Fitting a helical minibinder to PaaJ

How can a helical protein grip a surface made mostly of loops, where exposed backbone, nonpolar side chains and charges lie side by side? That is the problem posed by this site on PaaJ, a phenylacetate-CoA oxygenase subunit from the Terrabacteria group. Every structure and binding outcome here comes from computation, not measurement.

Target sequence: MVRAAAIAAEVRDPEMPMLTLADLGVLRGVEERGRTVVVTITPTYSGCPAMATMRDDLVHRLADAGYAARVEVSLTPAWSSDWITERGRQALRDHGLSAPGPAPRRAGPIPLTLLPTARAVTCPRCGSVRTELTSEYGATACKALYRCAGCLEPFEHVKEI

Starting binder, 79 residues: SRMVRELIRIVREFIEEYRDYFSEEDIRNIYRLLRFLAGNPSPRMIGFILNLILERVAYYSREIYEELHVRLFEVLLNQ

A model of the two together, with the target as the first chain:
């Protein structure tokens, strides 16, 4: 008998299908009570249209295995790109995307980040750190578009949050 | 729509509550995004606009970003 947690962990992000919900850190918990399952997820900040698709996929896959599933959403703590697993980061790189660096940590009324952050975005194709932001918005709001000055290829970067 | 008016109200109240956190340029840009939102764009564009606002708020403070995220998502989940 396939456990409900294993089934839930196979569901993929419809915006980045190389990543499972587990890879993203979106899957927060799976509780089985007989044939009833409660799955808890936390949406990414880009996630409202993707949320409906993920809920439907979870319910469908669990129903195929004989479970009656309900999906609950937890909004606190809010999802952070720090929750992406190393497997998820490697999957992004394997698919030509730049994985996020550490999420920024800021506080207070006067922004300490008026100076540029020091962390460079690394080209996922050639490893160069000579990369330029070309658009704050890629195919989705969660990605930015860059160009590598080393290999001259464009790539998307998954933004820190 | 009623959902869109509620989202706009939440963001406006939030910006006024936390005005000291933001540059004047960012405040102007957020209000520009709210005017675009007021045009009742598609659900995907609504999500896109809200994500731009949330990303910018997170730039200033993770704590107030989490507050706004909860307030906005509660409206979206009730639709």
């Amino acid at each position: 008998m396939v456990r409900a947690a294993a089934i839930a962990a196979e569901v993929r992000d419809p915006e980045m299908p190389m990543l499972t919900l587990a890879d993203l850190g979106v899957l927060r918990g799976v509780e089985e009570r007989g044939r009833t399952v409660v799955v808890t997820i936390t949406p990414t900040y880009s996630g409202c249209p993707a949320m409906a698709t993920m809920r439907d996929d979870l319910v469908h896959r669990l129903a195929d295995a004989g479970y009656a599933a309900r999906v609950e959403v937890s909004l606190t703590p809010a999802w952070s790109s720090d929750w992406i697993t190393e497997r998820g980061r490697q999957a992004l790189r394997d698919h030509g995307l730049s994985a996020p660096g550490p999420a920024p940590r800021r506080a207070g009324p006067i922004p300490l980040t008026l100076l540029p952050t020091a962390r460079a975005v690394t080209c996922p194709r050639c490893g160069s750190v000579r990369t330029e932001l070309t658009s704050e918005y890629g195919a989705t709001a969660c990605k930015a578009l860059y160009r590598c000055a080393g290999c001259l290829e464009p790539f998307e970067h998954v933004k820190e949050i | 729509s009623r959902m869109v008016r509620e989202l706009i109200r939440i963001v406006r109240e939030f910006i006024e509550e936390y005005r000291d956190y933001f540059s004047e340029e960012d405040i102007r840009n957020i209000y520009r995004l709210l005017r675009f939102l007021a045009g009742n764009p598609s659900p995907r564009m609504i999500g896109f606009i809200l994500n731009l606002i949330l990303e910018r708020v997170a730039y200033y403070s993770r704590e107030i970003y989490e507050e706004l995220h909860v307030r906005l998502f509660e409206v979206l989940l009730n639709q």

Each round changes the baseline, the best design so far, and its changes are kept only if they yield a new baseline. Residues belong to the binder unless marked as the target's.

1. Problem: Imagine a binder that differs from the starting design only by N51F. How does its affinity compare? Solution: Predicted affinity is higher, and this becomes the baseline. Asn51, on helix 3, hydrogen-bonds to the backbone of target Tyr45 and Ser46. Phe51 gives up those bonds to lie against target Tyr45, Ala141, Cys142 and Ile161, suggesting that covering this largely nonpolar patch is worth more.

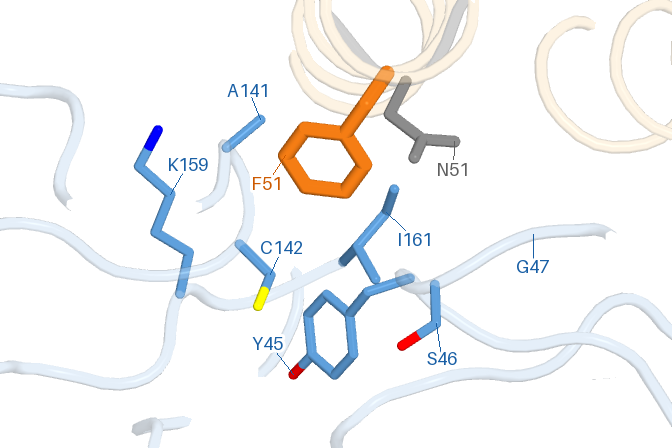
N51F near target Tyr45, Ala141 and Ile161, with the old side chain gray, the new one orange and target residues blue. Only one of the repeated predictions is pictured each time, with dashes for its possible hydrogen bonds; some don't hold up in repeat predictions, and the text doesn't count them.

2. Problem: Do F73T and E74M improve binding, or are they a liability? Solution: They are a predicted liability. On helix 4, Phe73 touches target Pro43, Gly47 and Leu75, whereas Thr73 reaches only the leucine. Met74 settles against that same leucine, but the new contacts apparently cannot replace the ring.

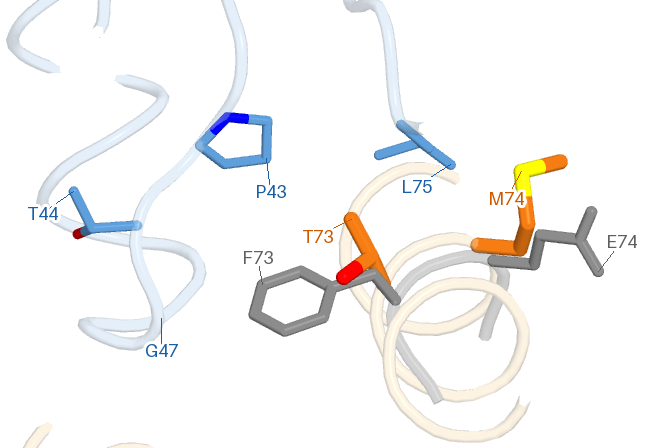
F73T and E74M beside target Pro43, Gly47 and Leu75.

3. Problem: Do F51V, E55K and S61N undermine what the baseline does well? Solution: Yes, modelled binding suffers. Val51 loses target Cys142 and Ile161, and Lys55 replaces the salt bridge from Glu55 to target Lys159 with a like charge. Either loss could outweigh the hydrogen bond that Asn61, in a loop, gains to the backbone of target Arg106.

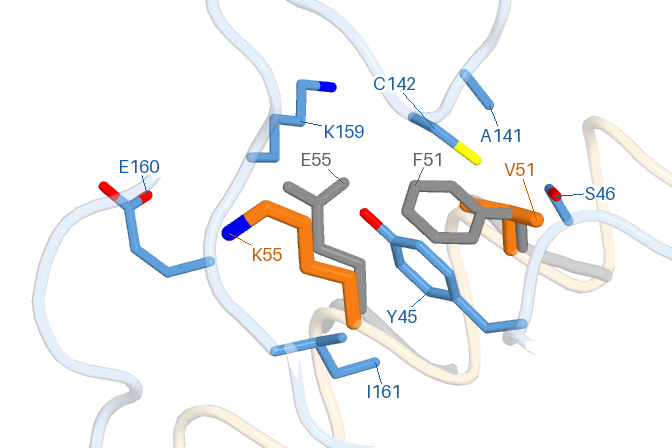
F51V and E55K beside target Tyr45, Ala141 and Lys159.

4. Problem: What would you expect E55M and A58T to do to binding strength? Solution: They are predicted to weaken it. Met55 rests against target Lys159 and Ile161 but cannot form the salt bridge, a likely cost. Thr58, like the alanine before it, only grazes the target.

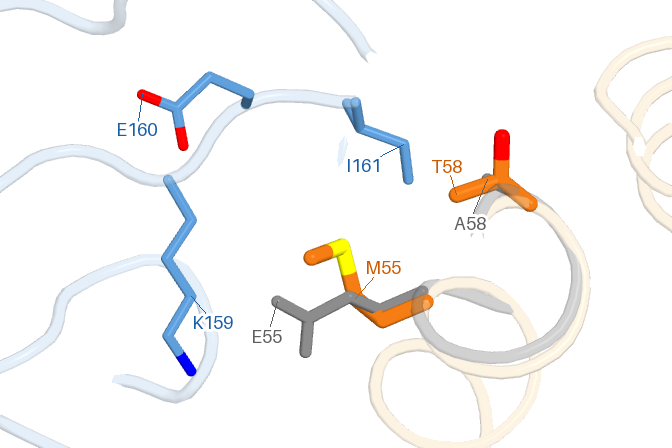
E55M and A58T beside target Lys159 and Ile161.

5. Problem: Picture the baseline with Y59F and L77Y. How does its affinity compare? Solution: Computed affinity is lower. Tyr59 leans on target Leu112, which Phe59 merely brushes. Near the binder's end, Tyr77 keeps target Val73 and exchanges target Leu75 for the target's Pro43, Cys48 and Met51. The contacts do not reveal which change is responsible.

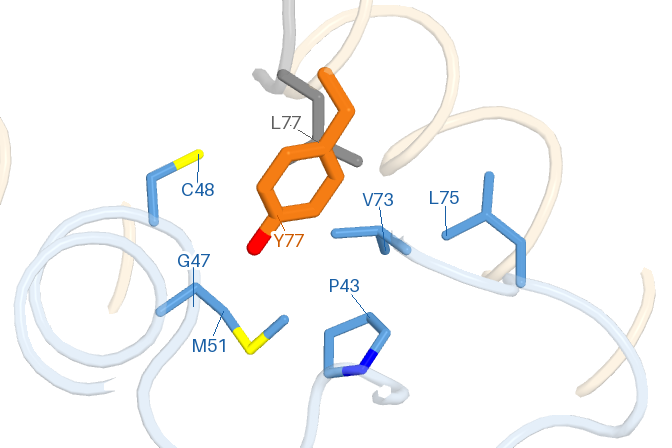
L77Y among target Pro43, Cys48, Met51 and Val73.

6. Problem: Are Y65K and E66F an improvement or a liability? Solution: They are a severe predicted liability. On helix 4, Tyr65 and Glu66 both meet target Ala78, and the tyrosine also reaches target Ile161. The variant cannot be placed reliably, so disruption of this patch is only an inference.

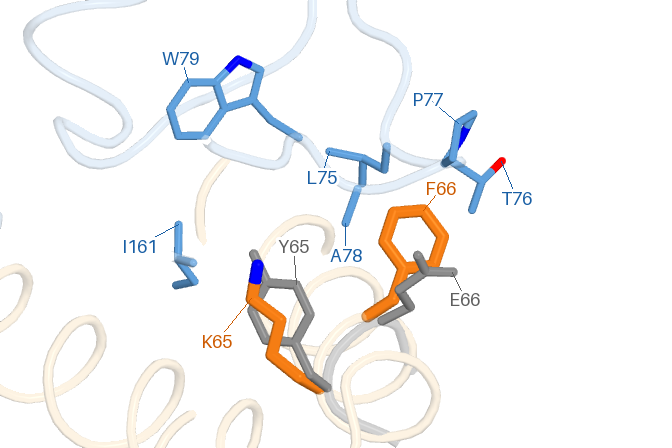
Y65K and E66F laid onto the earlier design's pose, near target Ala78 and Ile161.

7. Problem: Do Y21M, R62A and E74R undermine the baseline or build on it? Solution: They undermine its predicted binding. Met21, on helix 1, loses the tyrosine's contact with target Gly108 and Pro109. Ala62 touches target Arg105 but forfeits the arginine's hydrogen bonds to the backbone of target Ala78, Trp79 and Ile161. Position 74 stays peripheral, so the other two changes are likelier causes.

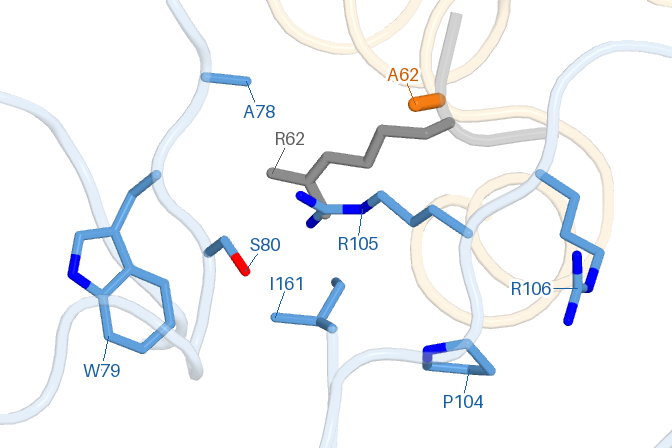
R62A near target Ala78, Trp79, Arg105 and Ile161.

8. Problem: What, if anything, should N29E, F51N and F73Q do to binding? Solution: They are expected to weaken it greatly. Asn29, on helix 2, has no stable target contact, but both phenylalanines cover nonpolar surface. Making both polar plausibly removes anchors from helices 3 and 4 together, though no dependable pose emerges to confirm this.

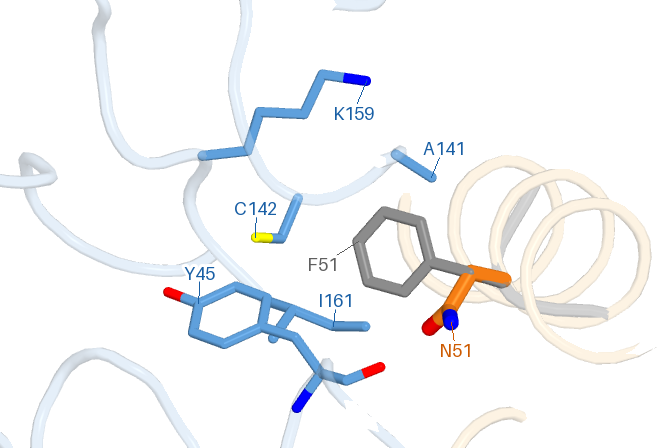
F51N laid onto the earlier design's pose, near target Tyr45, Ala141 and Ile161.

9. Problem: Suppose the baseline carries F51N and Y59R. Is affinity higher, lower or similar? Solution: It is predicted to be lower. Asn51 regains a backbone hydrogen bond to target Ser46 but abandons target Ala141, Cys142 and Ile161. Arg59 trades contact with target Leu112 for a salt bridge to target Glu136, perhaps offset by repulsion from nearby target Lys159.

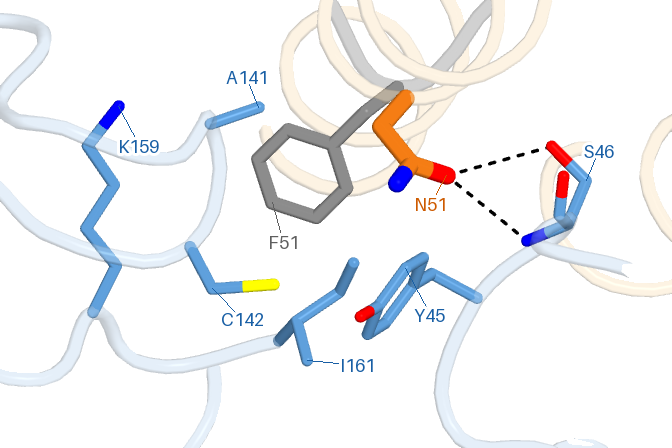
F51N beside target Tyr45, Ser46 and Ala141.

10. Problem: Do E55I and E66W help binding or hinder it? Solution: They hinder it badly in the prediction. Isoleucine cannot pair with the charge of target Lys159, and tryptophan may be too bulky where Glu66 meets target Ala78. With the variant's placement uncertain, both explanations are tentative.

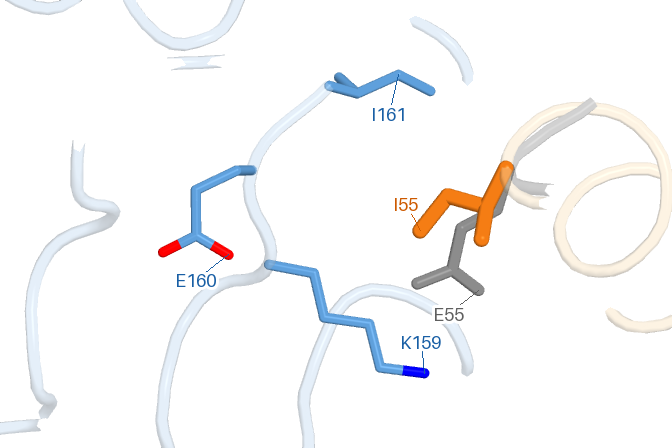
E55I beside target Lys159, Glu160 and Ile161.

11. Problem: Do Y21S, F48V and E55D erode the baseline's strengths? Solution: Yes, computed binding falls sharply, and no trustworthy pose remains. All three side chains shrink. Tyr21 had touched target Gly108 and Pro109, and Phe48 had covered target Tyr137, Thr140 and Ala141. Asp55 keeps its charge but may fall short of target Lys159.

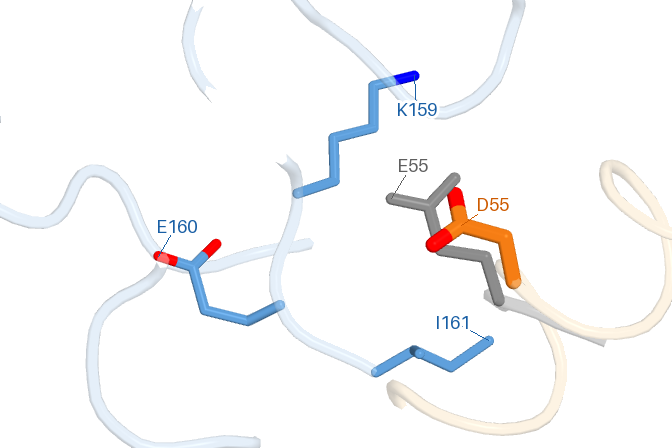
E55D beside target Lys159, Glu160 and Ile161.

12. Problem: What effect would you expect from M3R, Y59I and E74R? Solution: They strengthen predicted binding, and all three enter the baseline. Position 3 makes no lasting target contact, and position 74 still skims target Leu75. Ile59 leaves target Leu112 and only brushes target Pro104, Arg106 and Leu115. These contacts do not explain the gain.

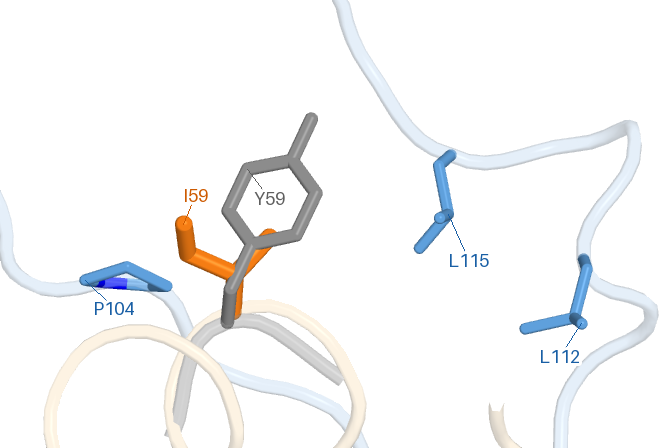
Y59I near target Pro104, Leu112 and Leu115.

13. Problem: Imagine adding only F14I and G39R. How does affinity compare? Solution: Modelled affinity is higher, and both changes are kept. Neither position 14, on helix 1, nor position 39, on helix 2, touches the target steadily before or after. An effect on the binder's own fold is possible, but the contacts offer no explanation.

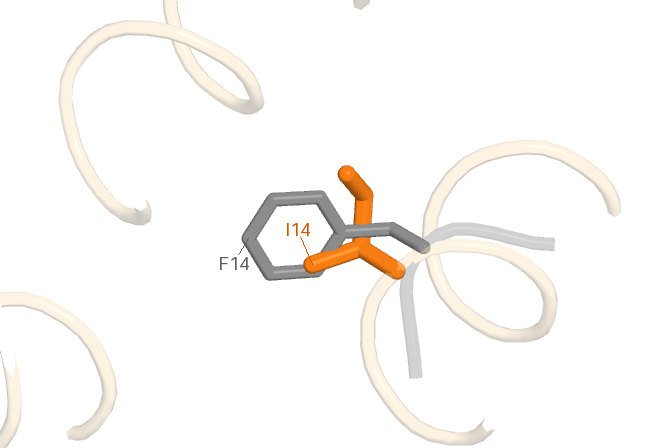
F14I, with no target residue close enough to draw.

14. Problem: Do F51N and F73L improve binding, or count against it? Solution: They count heavily against it in the prediction. Leu73 keeps the ring's contacts with target Pro43 and Leu75, while Asn51 swaps its nonpolar patch for hydrogen bonds to target Ser46. Together with round 1, this points toward position 51, although Leu73 may contribute.

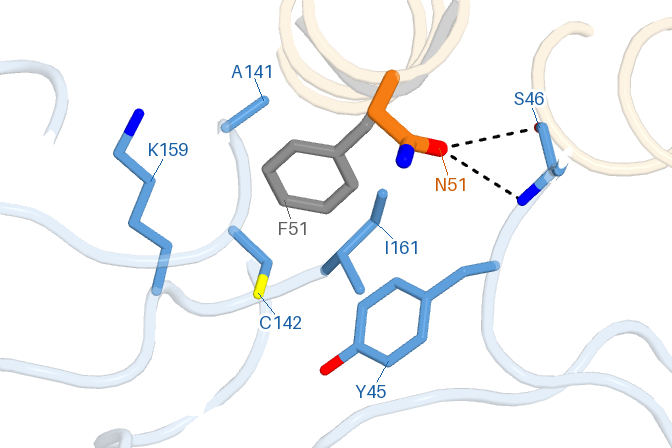
F51N beside target Tyr45, Ser46 and Cys142.

15. Problem: Do L54A, E55I and A58G undercut the baseline? Solution: Yes, predicted binding is far weaker. Ala54 meets target Tyr45 and Ile55 lies against target Lys159 and Ile161, but the salt bridge disappears. Gly58 loses a faint contact with target Ile161 and, being flexible, may also loosen helix 3.

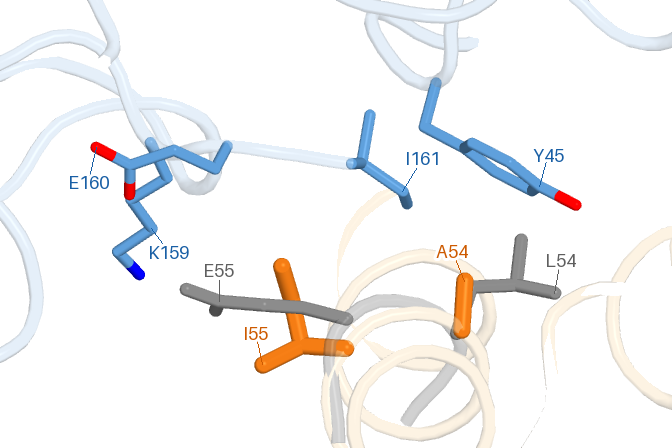
E55I and L54A beside target Tyr45, Lys159 and Ile161.

16. Problem: What would you expect F51M and L54F to do to binding? Solution: They are predicted to strengthen it, giving a new baseline. Met51 keeps target Tyr45 and Ala141 and exchanges target Cys142 and Ile161 for target Tyr137 and Lys159. Where Leu54 hardly reached target Ile161, Phe54 covers both it and target Tyr45, so the pair seems to share the patch. Elsewhere, Arg56 gains a salt bridge to target Glu136, and Glu66 a hydrogen bond to the backbone of target Ala78.

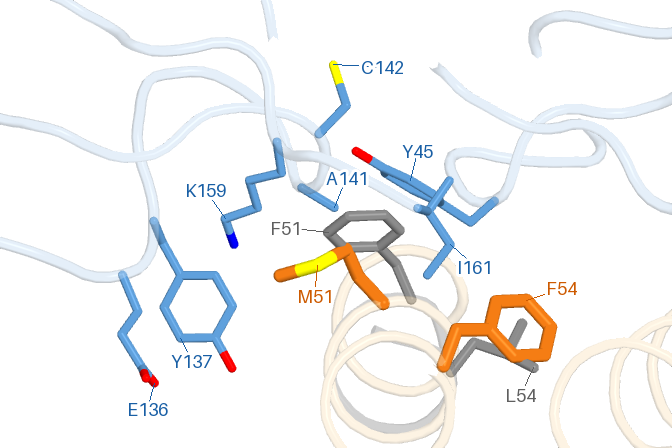
F51M and L54F among target Tyr45, Tyr137, Ala141 and Ile161.

17. Problem: Consider the baseline with R56H and E66Y. How does its affinity compare? Solution: Predicted affinity is much lower. Histidine, shorter and mostly neutral, is unlikely to preserve the salt bridge to target Glu136, and tyrosine may disturb the hydrogen bond to target Ala78. The variant has no reliable placement in which to check either idea.

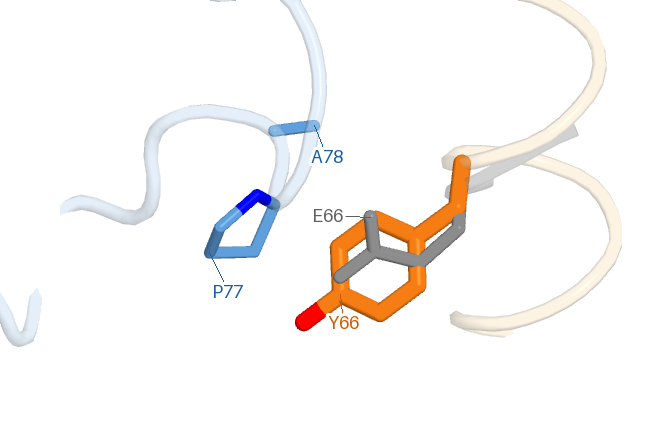
E66Y beside target Pro77 and Ala78.

The best design is the baseline from round 16, predicted to bind far better than the start and with a confidently modelled interface. It carries M3R, F14I, G39R, N51M, L54F, Y59I and E74R.

Final sequence: SRRVRELIRIVREIIEEYRDYFSEEDIRNIYRLLRFLARNPSPRMIGFILMLIFERVAIYSREIYEELHVRLFRVLLNQ

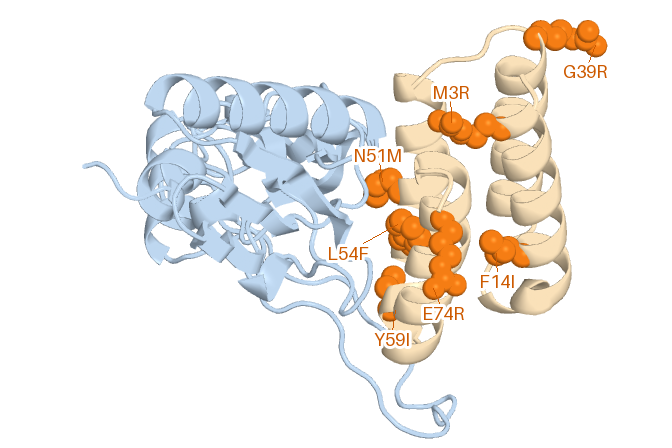
The final complex, with the target pale blue, the binder pale orange and side chains that differ from the start as orange spheres.

The predictions favor an interface carried by helices 3 and 4. On helix 3, they favor large nonpolar side chains, with Phe48, Met51 and Phe54 spread over target Tyr45, Tyr137, Ala141 and Ile161. Complementary charges sit alongside, Glu55 facing target Lys159 and Arg56 facing target Glu136. On helix 4, they favor Arg62, Tyr65 and Glu66 for hydrogen bonds to the backbone around target Ala78 and Trp79, and an aromatic ring at position 73 against target Pro43 and Leu75.

They disfavor asparagine at position 51 and combinations that replace Glu55, shrink Phe48, Arg62 or Phe73, or put an aromatic residue at position 66. Only N51F is tested alone, so the other preferences are inferred from changes made together.